# Minibinder variants against the CI repressor helix-turn-helix domain

The target is the bacteriophage CI repressor helix-turn-helix domain, from Enterobacterales.

Target sequence: MEFNQGAKAAIERMVEAYGVKTKLALCEALGVTASALSNRQVRDSFPAEYVLKCALDTGASLRWLTYGQGEMFEQNVITAPSALSVPSKKLLGRQLHDGDTLLLDKEFLPENIKDPIVITDGNTHYIGTQTYNEIYDGTWLINIDGNISIREIVRIPGNKVNISDLKHSFDCALNELNAIAKILMKCTLE

Starting binder sequence: SRRLRVPAKYMNQGPGVGQQVIAALVRRFNQSRDQDLRARVVRLLSEILPEEGIEDVRRQAREAAQ

The predicted pose of the binder on its target:
Amino acid sequence: MEFNQGAKAAIERMVEAYGVKTKLALCEALGVTASALSNRQVRDSFPAEYVLKCALDTGASLRWLTYGQGEMFEQNVITAPSALSVPSKKLLGRQLHDGDTLLLDKEFLPENIKDPIVITDGNTHYIGTQTYNEIYDGTWLINIDGNISIREIVRIPGNKVNISDLKHSFDCALNELNAIAKILMKCTLE
Amino acid sequence: SRRLRVPAKYMNQGPGVGQQVIAALVRRFNQSRDQDLRARVVRLLSEILPEEGIEDVRRQAREAAQ
């Protein structure tokens, strides 16, 4: 009752979703006659079949088309204000393997993170950014001669870096370093 | 039958508009064997059903795809 649930309101929303300016253009998009569309509006007969086709054709939210609720274009939970879809990789055998895309709350992520990625290495999960301005001291996902690993990097004089883990440490030139992502967060299962 | 069904308890979405949309989606699912279309229909159902109904529909869709 308090919603725009009638056929006229649904038709107006479909006009907007298809990005057209007239009901005639809407008829062309739906593949129906002008008289068929007009009859639904005159009789206030909700055009559920047209609404379904519109949602499939345009990607407009079915909830918005049906009830006028929410936004015209919204991704279910993935487009919720507090959640982001984050790619995931598994680090195994010095190689990255695709994982499932994760849905993470923005509050869990560093503020204003750009191009986030999750890396799983055994019992440890890392969150990093694939976009960075320069290589600086910290933890990085790097590729050395085809071998991918998570290492500590420290800038040293002469445009060089020290690369280390728990067992090994060595230097190389900064321009020889292939950095994939800067690691920002670490979570280890016990 | 291995047809998609939505129990009546999930179809109360106001003065009948939601029920008509759900019925249209169920008909479209059952009229097609196209698995891509079926997946899209299930995604649309998830926008309008309560969470219990969404899980039931997803289970039924997986069973119908085998």
């Amino acid at each position: 009752m308090e919603f725009n649930q009638g056929a006229k309101a649904a038709i107006e929303r479909m006009v907007e979703a298809y990005g057209v300016k007239t009901k005639l253009a809407l008829c062309e998009a739906l593949g129906v006659t002008a008289s068929a569309l007009s009859n639904r509006q005159v009789r206030d007969s909700f055009p559920a079949e047209y609404v379904l086709k519109c949602a499939l054709d345009t990607g407009a939210s079915l909830r918005w088309l049906t009830y006028g609720q929410g936004e015209m274009f919204e991704q279910n939970v993935i487009t919720a204000p507090s959640a982001l879809s984050v790619p995931s990789k598994k680090l195994l055998g010095r190689q990255l393997h695709d994982g499932d895309t994760l849905l993470l709350d923005k509050e869990f992520l560093p503020e204003n993170i750009k191009d986030p990625i999750v890396i799983t290495d055994g019992n440890t999960h890392y969150i990093g950014t694939q976009t960075y301005n320069e290589i600086y001291d910290g933890t990085w996902l790097i590729n050395i001669d085809g071998n991918i690993s998570i290492r500590e990097i420290v800038r040293i004089p002469g445009n060089k870096v020290n690369i280390s883990d728990l067992k090994h440490s060595f230097d190389c030139a900064l321009n020889e370093l292939n950095a994939i992502a800067k690691i920002l967060m670490k979570c280890t299962l016990e | 039958s291995r047809r998609l069904r939505v129990p009546a308890k999930y179809m109360n979405q106001g003065p009948g508009v939601g029920q008509q949309v759900i019925a249209a989606l169920v008909r479209r699912f059952n009229q097609s064997r196209d698995q891509d279309l079926r997946a899209r229909v299930v995604r649309l159902l998830s926008e309008i059903l309560p969470e219990e109904g969404i899980e039931d529909v997803r289970r039924q869709a997986r069973e119908a795809a085998q």

All structures and binding changes here come from computational predictions, not from measurements.

## The binder's helices

What does E to Q at binder position 55 do to binding?

Result: Nothing notable; predicted binding holds steady. Neither side chain makes a lasting target contact from this site in helix 4. The starting design remains the incumbent, the best design so far and the basis for the next variant.

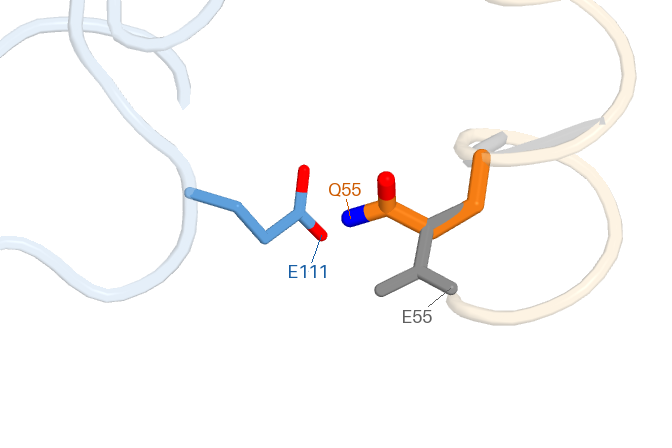
E to Q at position 55 near target E111, with the old binder laid onto the new pose, the old side chain gray, the new one orange and the target residue blue. Only one of the repeated predictions is pictured each time, with dashes for its possible hydrogen bonds; the text counts only contacts that most of the models share.

Does A to I at position 24 build on or undermine what the incumbent does well?

Result: It undermines it, with far weaker predicted binding. In helix 2, A24 rests against target A48, while isoleucine also reaches target E49 and L52. Elsewhere, binder V21 loses target T66, binder L44 loses target A55, and binder R40 loses its hydrogen bond to the target's L56 backbone, although binder I48 gains target R63. The extra bulk probably shifts the binder out of its close fit.

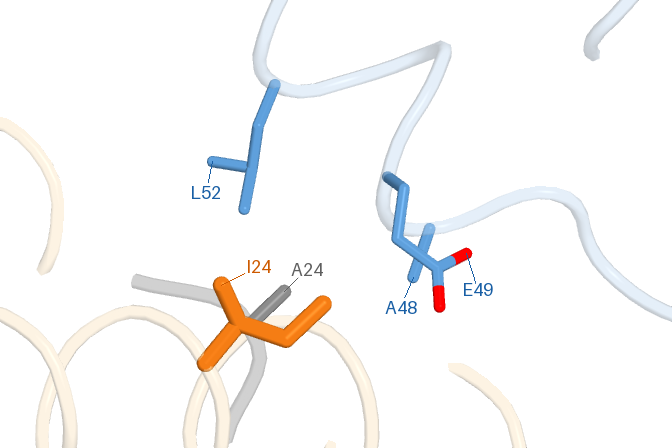
A to I at position 24, with target A48, E49 and L52.

Is the variant with L to P at position 44 a stronger or weaker binder than the incumbent?

Result: Much weaker, by prediction. L44, in helix 3, nestles against target A55, L56 and L62. With proline, the binder cannot be placed reliably on the target. Proline lacks the backbone hydrogen that a helix needs, so it may distort the helix as well as remove leucine's contacts.

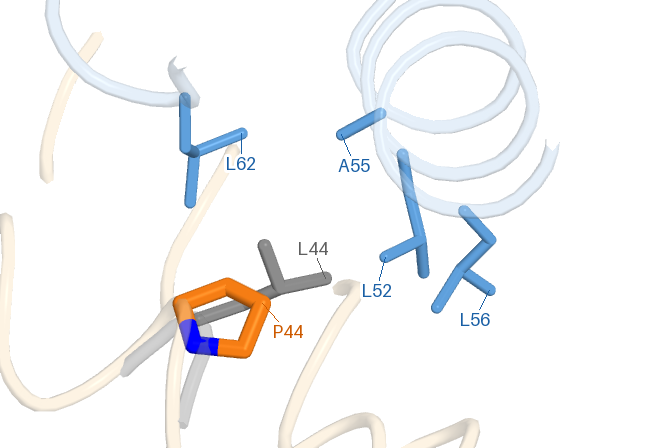
L to P at position 44, laid onto the earlier pose, with target L52, A55, L56 and L62.

Does the variant with L to V at position 37 lose or gain affinity?

Result: It loses predicted affinity. L37, in helix 3, only grazes target L56, and the shorter valine makes no stable contact. Binder E47 also loses its hydrogen bond to the target's R63 backbone. Valine's shorter reach or lower preference for helices may unsettle helix 3.

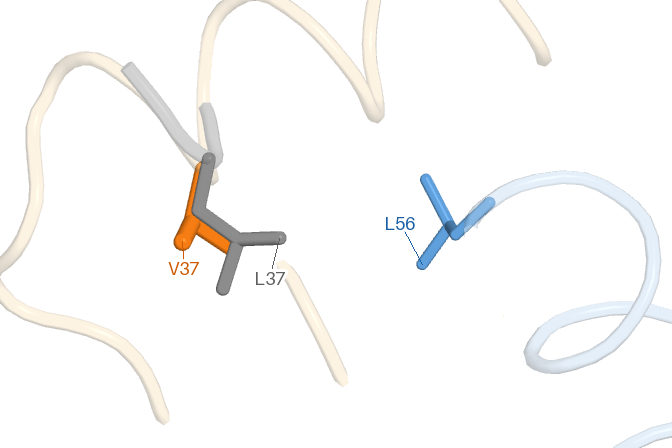
L to V at position 37, with target L56.

## Around target F46 and Y67

What does V to L at position 17 do to binding?

Result: It greatly weakens predicted binding. V17, in helix 2, lies against target F46, whereas the leucine variant has no dependable bound arrangement. Both residues are hydrophobic, so shape is the likely cause: leucine extends farther and branches farther from the backbone.

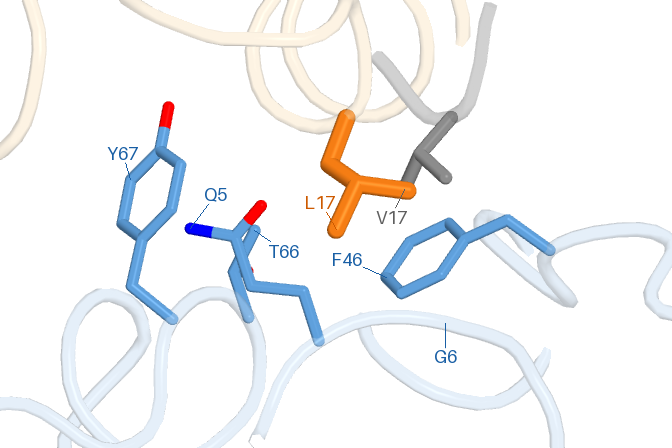
V to L at position 17, with target Q5, F46, T66 and Y67.

Do G to L at position 14, E to Q at position 55 and A to I at position 64 together build on or undermine the incumbent?

Result: They build on it, improving predicted binding, and this variant becomes the incumbent. Loop residue G14 has no regular target contact, while leucine brushes target Y67. Positions 55 and 64, in helix 4, stay off the interface. Binder P15 now leans on target Y67, and binder I48 on target R63. Replacing flexible glycine may settle the loop, but no single mutation can take the credit.

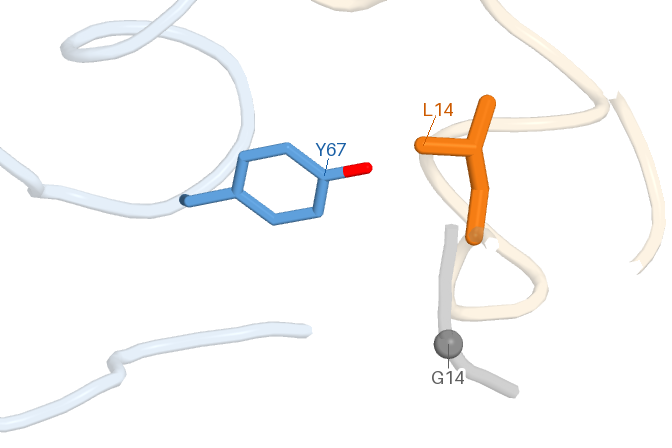
G to L at position 14, with target Y67.

## Around target L62

Is the variant with L to P at position 14, Q to S at position 20 and E to Q at position 47 a stronger or weaker binder?

Result: It is predicted to be far weaker. Before and after, position 14 skims target Y67, and position 20, in helix 2, skims target F46 and A48. In helix 3, E47 hydrogen-bonds to target S61 and the backbone of target L62 and R63. Glutamine keeps the L62 contacts but loses the S61 bond, and bonds to R63 through its own backbone instead. Binder I48 also loses target R63. A negative side chain probably suits the backbone NH groups at the start of this target helix, though the other mutations may contribute.

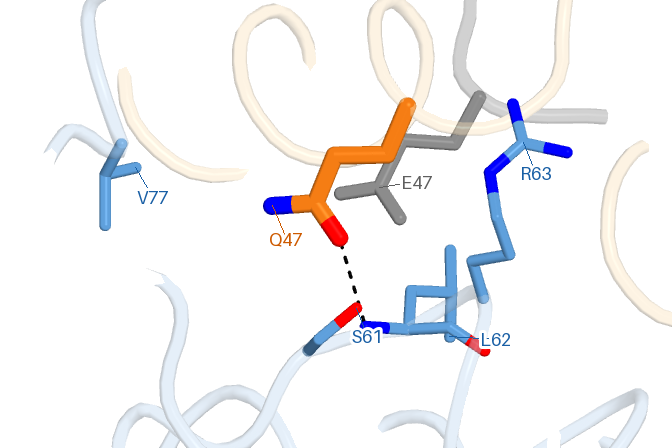
E to Q at position 47, with target S61, L62, R63 and V77.

Could you tell me whether L to W at position 44 lowers or raises affinity?

Result: Predicted affinity falls sharply. Leucine fits against target A55, L56 and L62, but tryptophan yields no trustworthy model of the complex. Its large, rigid rings are probably too much for this space.

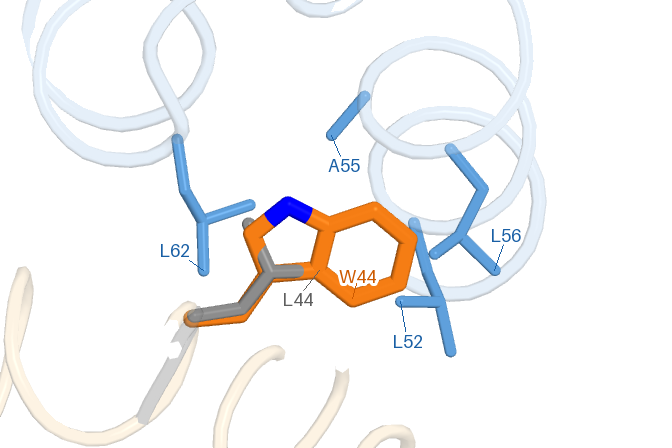
L to W at position 44, laid onto the earlier pose, with target L52, A55, L56 and L62.

What does E to K at position 47 do to binding?

Result: It severely weakens modelled binding. Glutamate accepts hydrogen bonds from target S61 and the backbone of target L62 and R63, while the lysine variant finds no convincing placement. Positively charged lysine cannot accept those bonds, and target R63 may repel it.

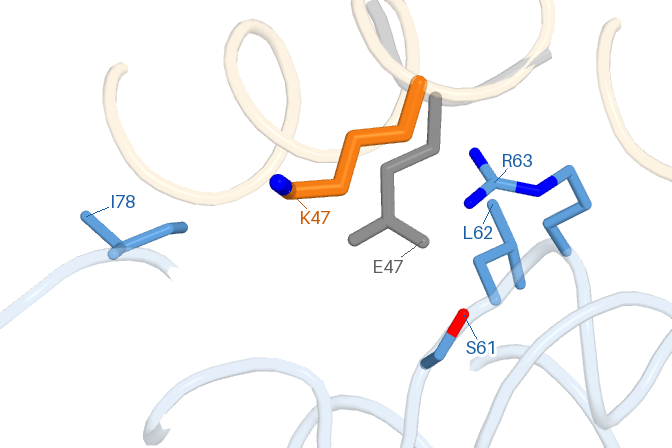
E to K at position 47, laid onto the earlier pose, with target S61, L62, R63 and I78.

## The contact helices and their surroundings

Does R to P at position 3 add to or undermine the incumbent's hold on the target?

Result: Neither; predicted binding keeps pace, and the incumbent stays. This loop position has no persistent target contact with either residue, which probably explains why proline is tolerated here.

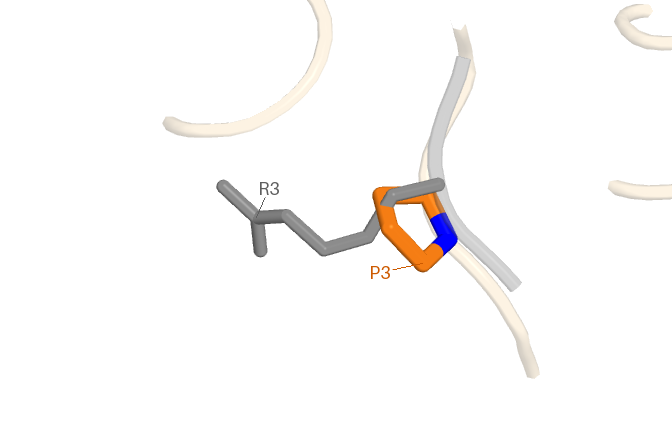
R to P at position 3, with no target residue close enough to draw.

Is the variant with V to I at position 17, R to K at position 27 and R to D at position 33 stronger or weaker?

Result: Neither; predicted binding is about on par. In the incumbent, V17 meets target Q5, F46 and Y67, and isoleucine trades Q5 for target T66. In helix 2, R27 forms a salt bridge with target E49 that lysine does not keep. Loop position 33 stays out of contact. The salt bridge seems dispensable, unless another mutation offsets its loss.

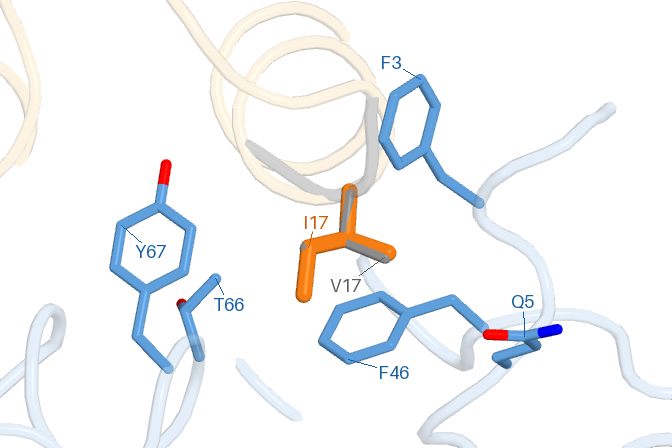
V to I at position 17, the old binder laid onto the new pose, with target Q5, F46, T66 and Y67.

Does the variant with V to R at position 17, G to Q at position 18 and L to E at position 44 lose or gain affinity?

Result: It loses a great deal of predicted affinity. In the incumbent, V17 lies against target Q5, F46 and Y67, its helix 2 neighbor G18 lightly contacts target T66 and Y67, and binder L44 covers target A55, L56 and L62. The variant has no reliable bound structure. Charges on these largely nonpolar patches or crowding at position 18 could be responsible, but the effects cannot be separated.

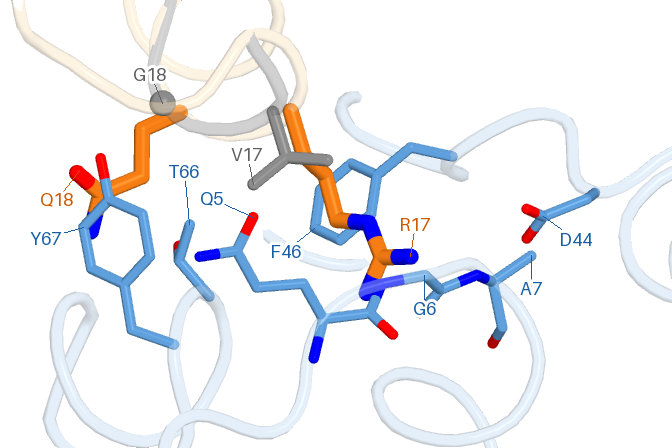
V to R at position 17 and G to Q at position 18, laid onto the earlier pose, with target residues including Q5, F46, T66 and Y67.

What does L to M at position 45 do to binding?

Result: It strengthens predicted binding, and the variant becomes the incumbent. Neither residue at this helix 3 site consistently touches the target. Elsewhere, the backbone of binder P15 gains a hydrogen bond to target Y67 and binder E47 settles against target S61, while binder V17 loses target Y67. The benefit is presumably indirect, perhaps through packing within the binder.

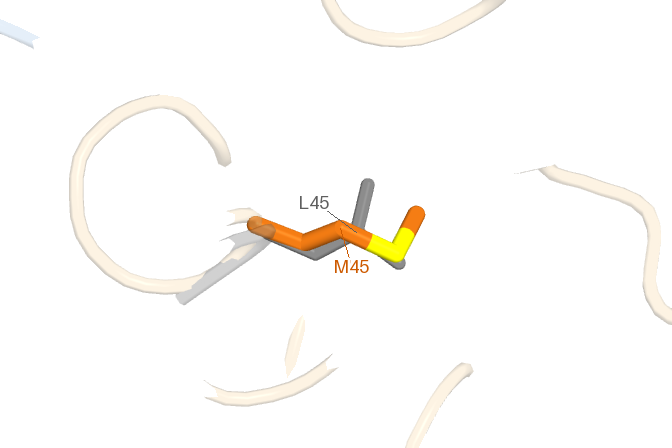
L to M at position 45, the old binder laid onto the new pose, with no target residue close enough to draw.

## Across target L52, F46 and L56

Does L to S at position 25 build on or undermine what the incumbent does well?

Result: It builds on it, giving stronger predicted binding and a new incumbent. L25, in helix 2, presses on target L52, which serine hardly reaches. Binder V17 regains target Y67, binder V21 gains target A48, and binder E47 adds packing against target R63. The backbones of binder P15 and G18 lose hydrogen bonds to target Y67. A smaller side chain may let the helices seat better.

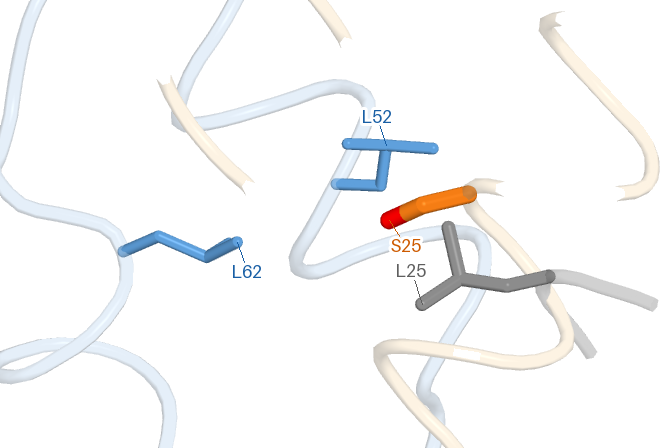
L to S at position 25, with target L52 and L62.

Is the variant with R to H at position 28 a stronger or weaker binder than the incumbent?

Result: Neither; the two are predicted to bind about equally. Both side chains lie against target L52 from helix 2, suggesting that this contact does not need arginine's length or full charge.

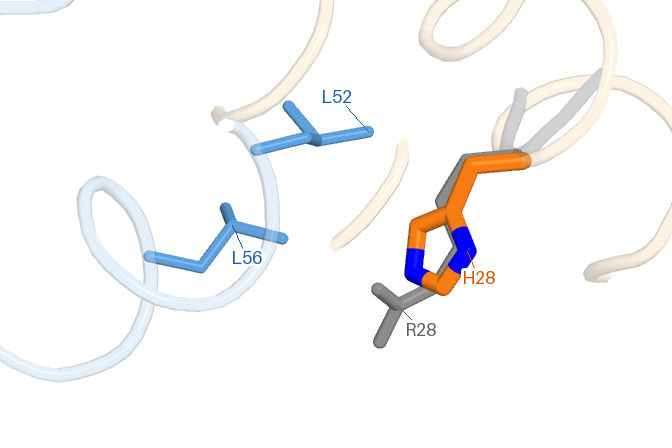
R to H at position 28, with target L52 and L56.

Could you tell me whether V to I at position 17, on its own, lowers or raises affinity?

Result: Neither gain nor loss is predicted, so valine stays. Both residues contact target F46, T66 and Y67. Unlike leucine, both branch right next to the backbone, a shape this site appears to prefer.

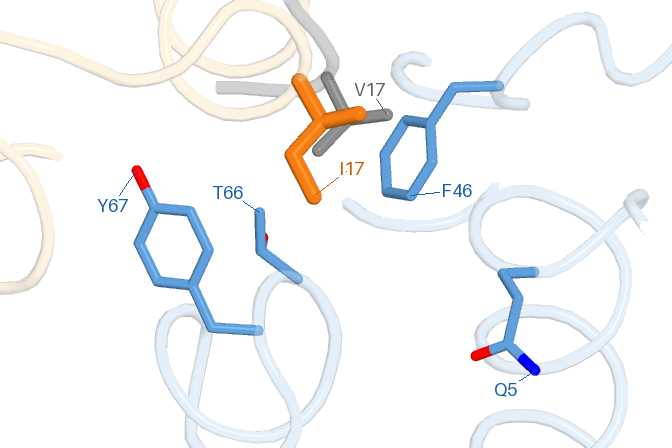
V to I at position 17, with target Q5, F46, T66 and Y67.

What does L to K at position 44 do to binding?

Result: Nothing notable; computed binding holds steady, and leucine stays. Lysine keeps leucine's contacts with target A55 and L62, gives up target L56, and hydrogen-bonds to the backbone of target G59 and A60. Binder L37 loses target L56, and binder E47 loses target S61. Lysine's flexible carbon chain probably stands in for leucine, while the bonds at its tip offset the losses.

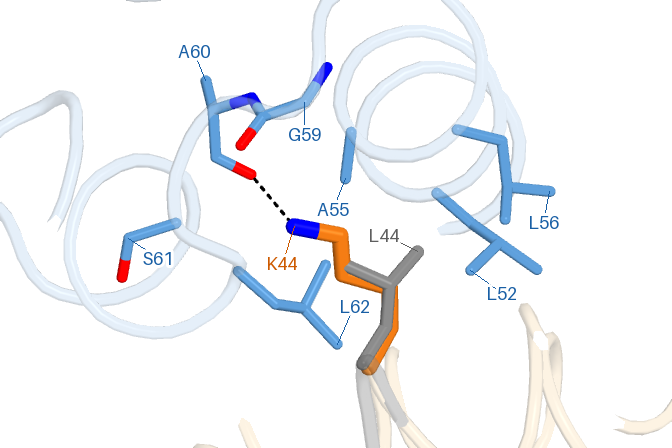
L to K at position 44, with target residues including A55, L56, G59, A60 and L62.

## The whole interface

The best design overall is predicted to bind far better than the start, with a confidently modelled interface. It carries G to L at position 14, L to S at position 25, L to M at position 45, E to Q at position 55 and A to I at position 64.

Final binder sequence: SRRLRVPAKYMNQLPGVGQQVIAASVRRFNQSRDQDLRARVVRLMSEILPEEGIQDVRRQAREIAQ

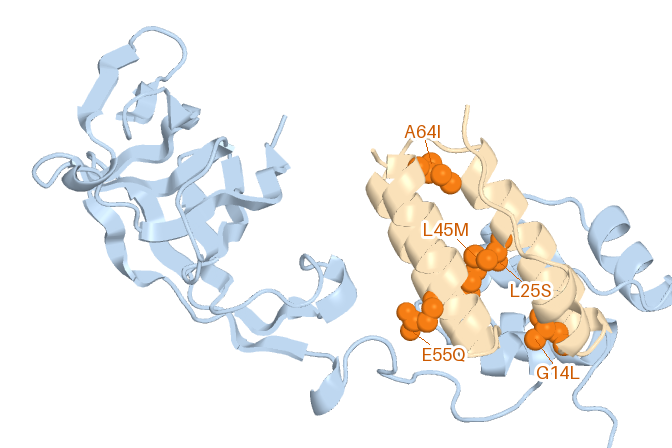
The final complex, with the target pale blue, the binder pale orange and side chains that differ from the start as orange spheres.

The predictions favor a closely fitted, mostly nonpolar face on binder helices 2 and 3. Position 17 suits valine or isoleucine against target F46, T66 and Y67, with binder P15, V21 and I48 covering the adjoining surface. Small residues do better at positions 24 and 25: alanine against target A48 and serine near target L52. Position 44 suits leucine, or flexible lysine, over target A55 and L62, while binder L37 and R40 hold target L56. The main polar anchor is glutamate at position 47, bonded to target S61 and the backbone of target L62 and R63. Outside the contact surface, methionine is favored over leucine at position 45.

The predictions argue against leucine at position 17, added bulk at 24, valine at 37, proline or tryptophan at 44, and charge reversal at 47.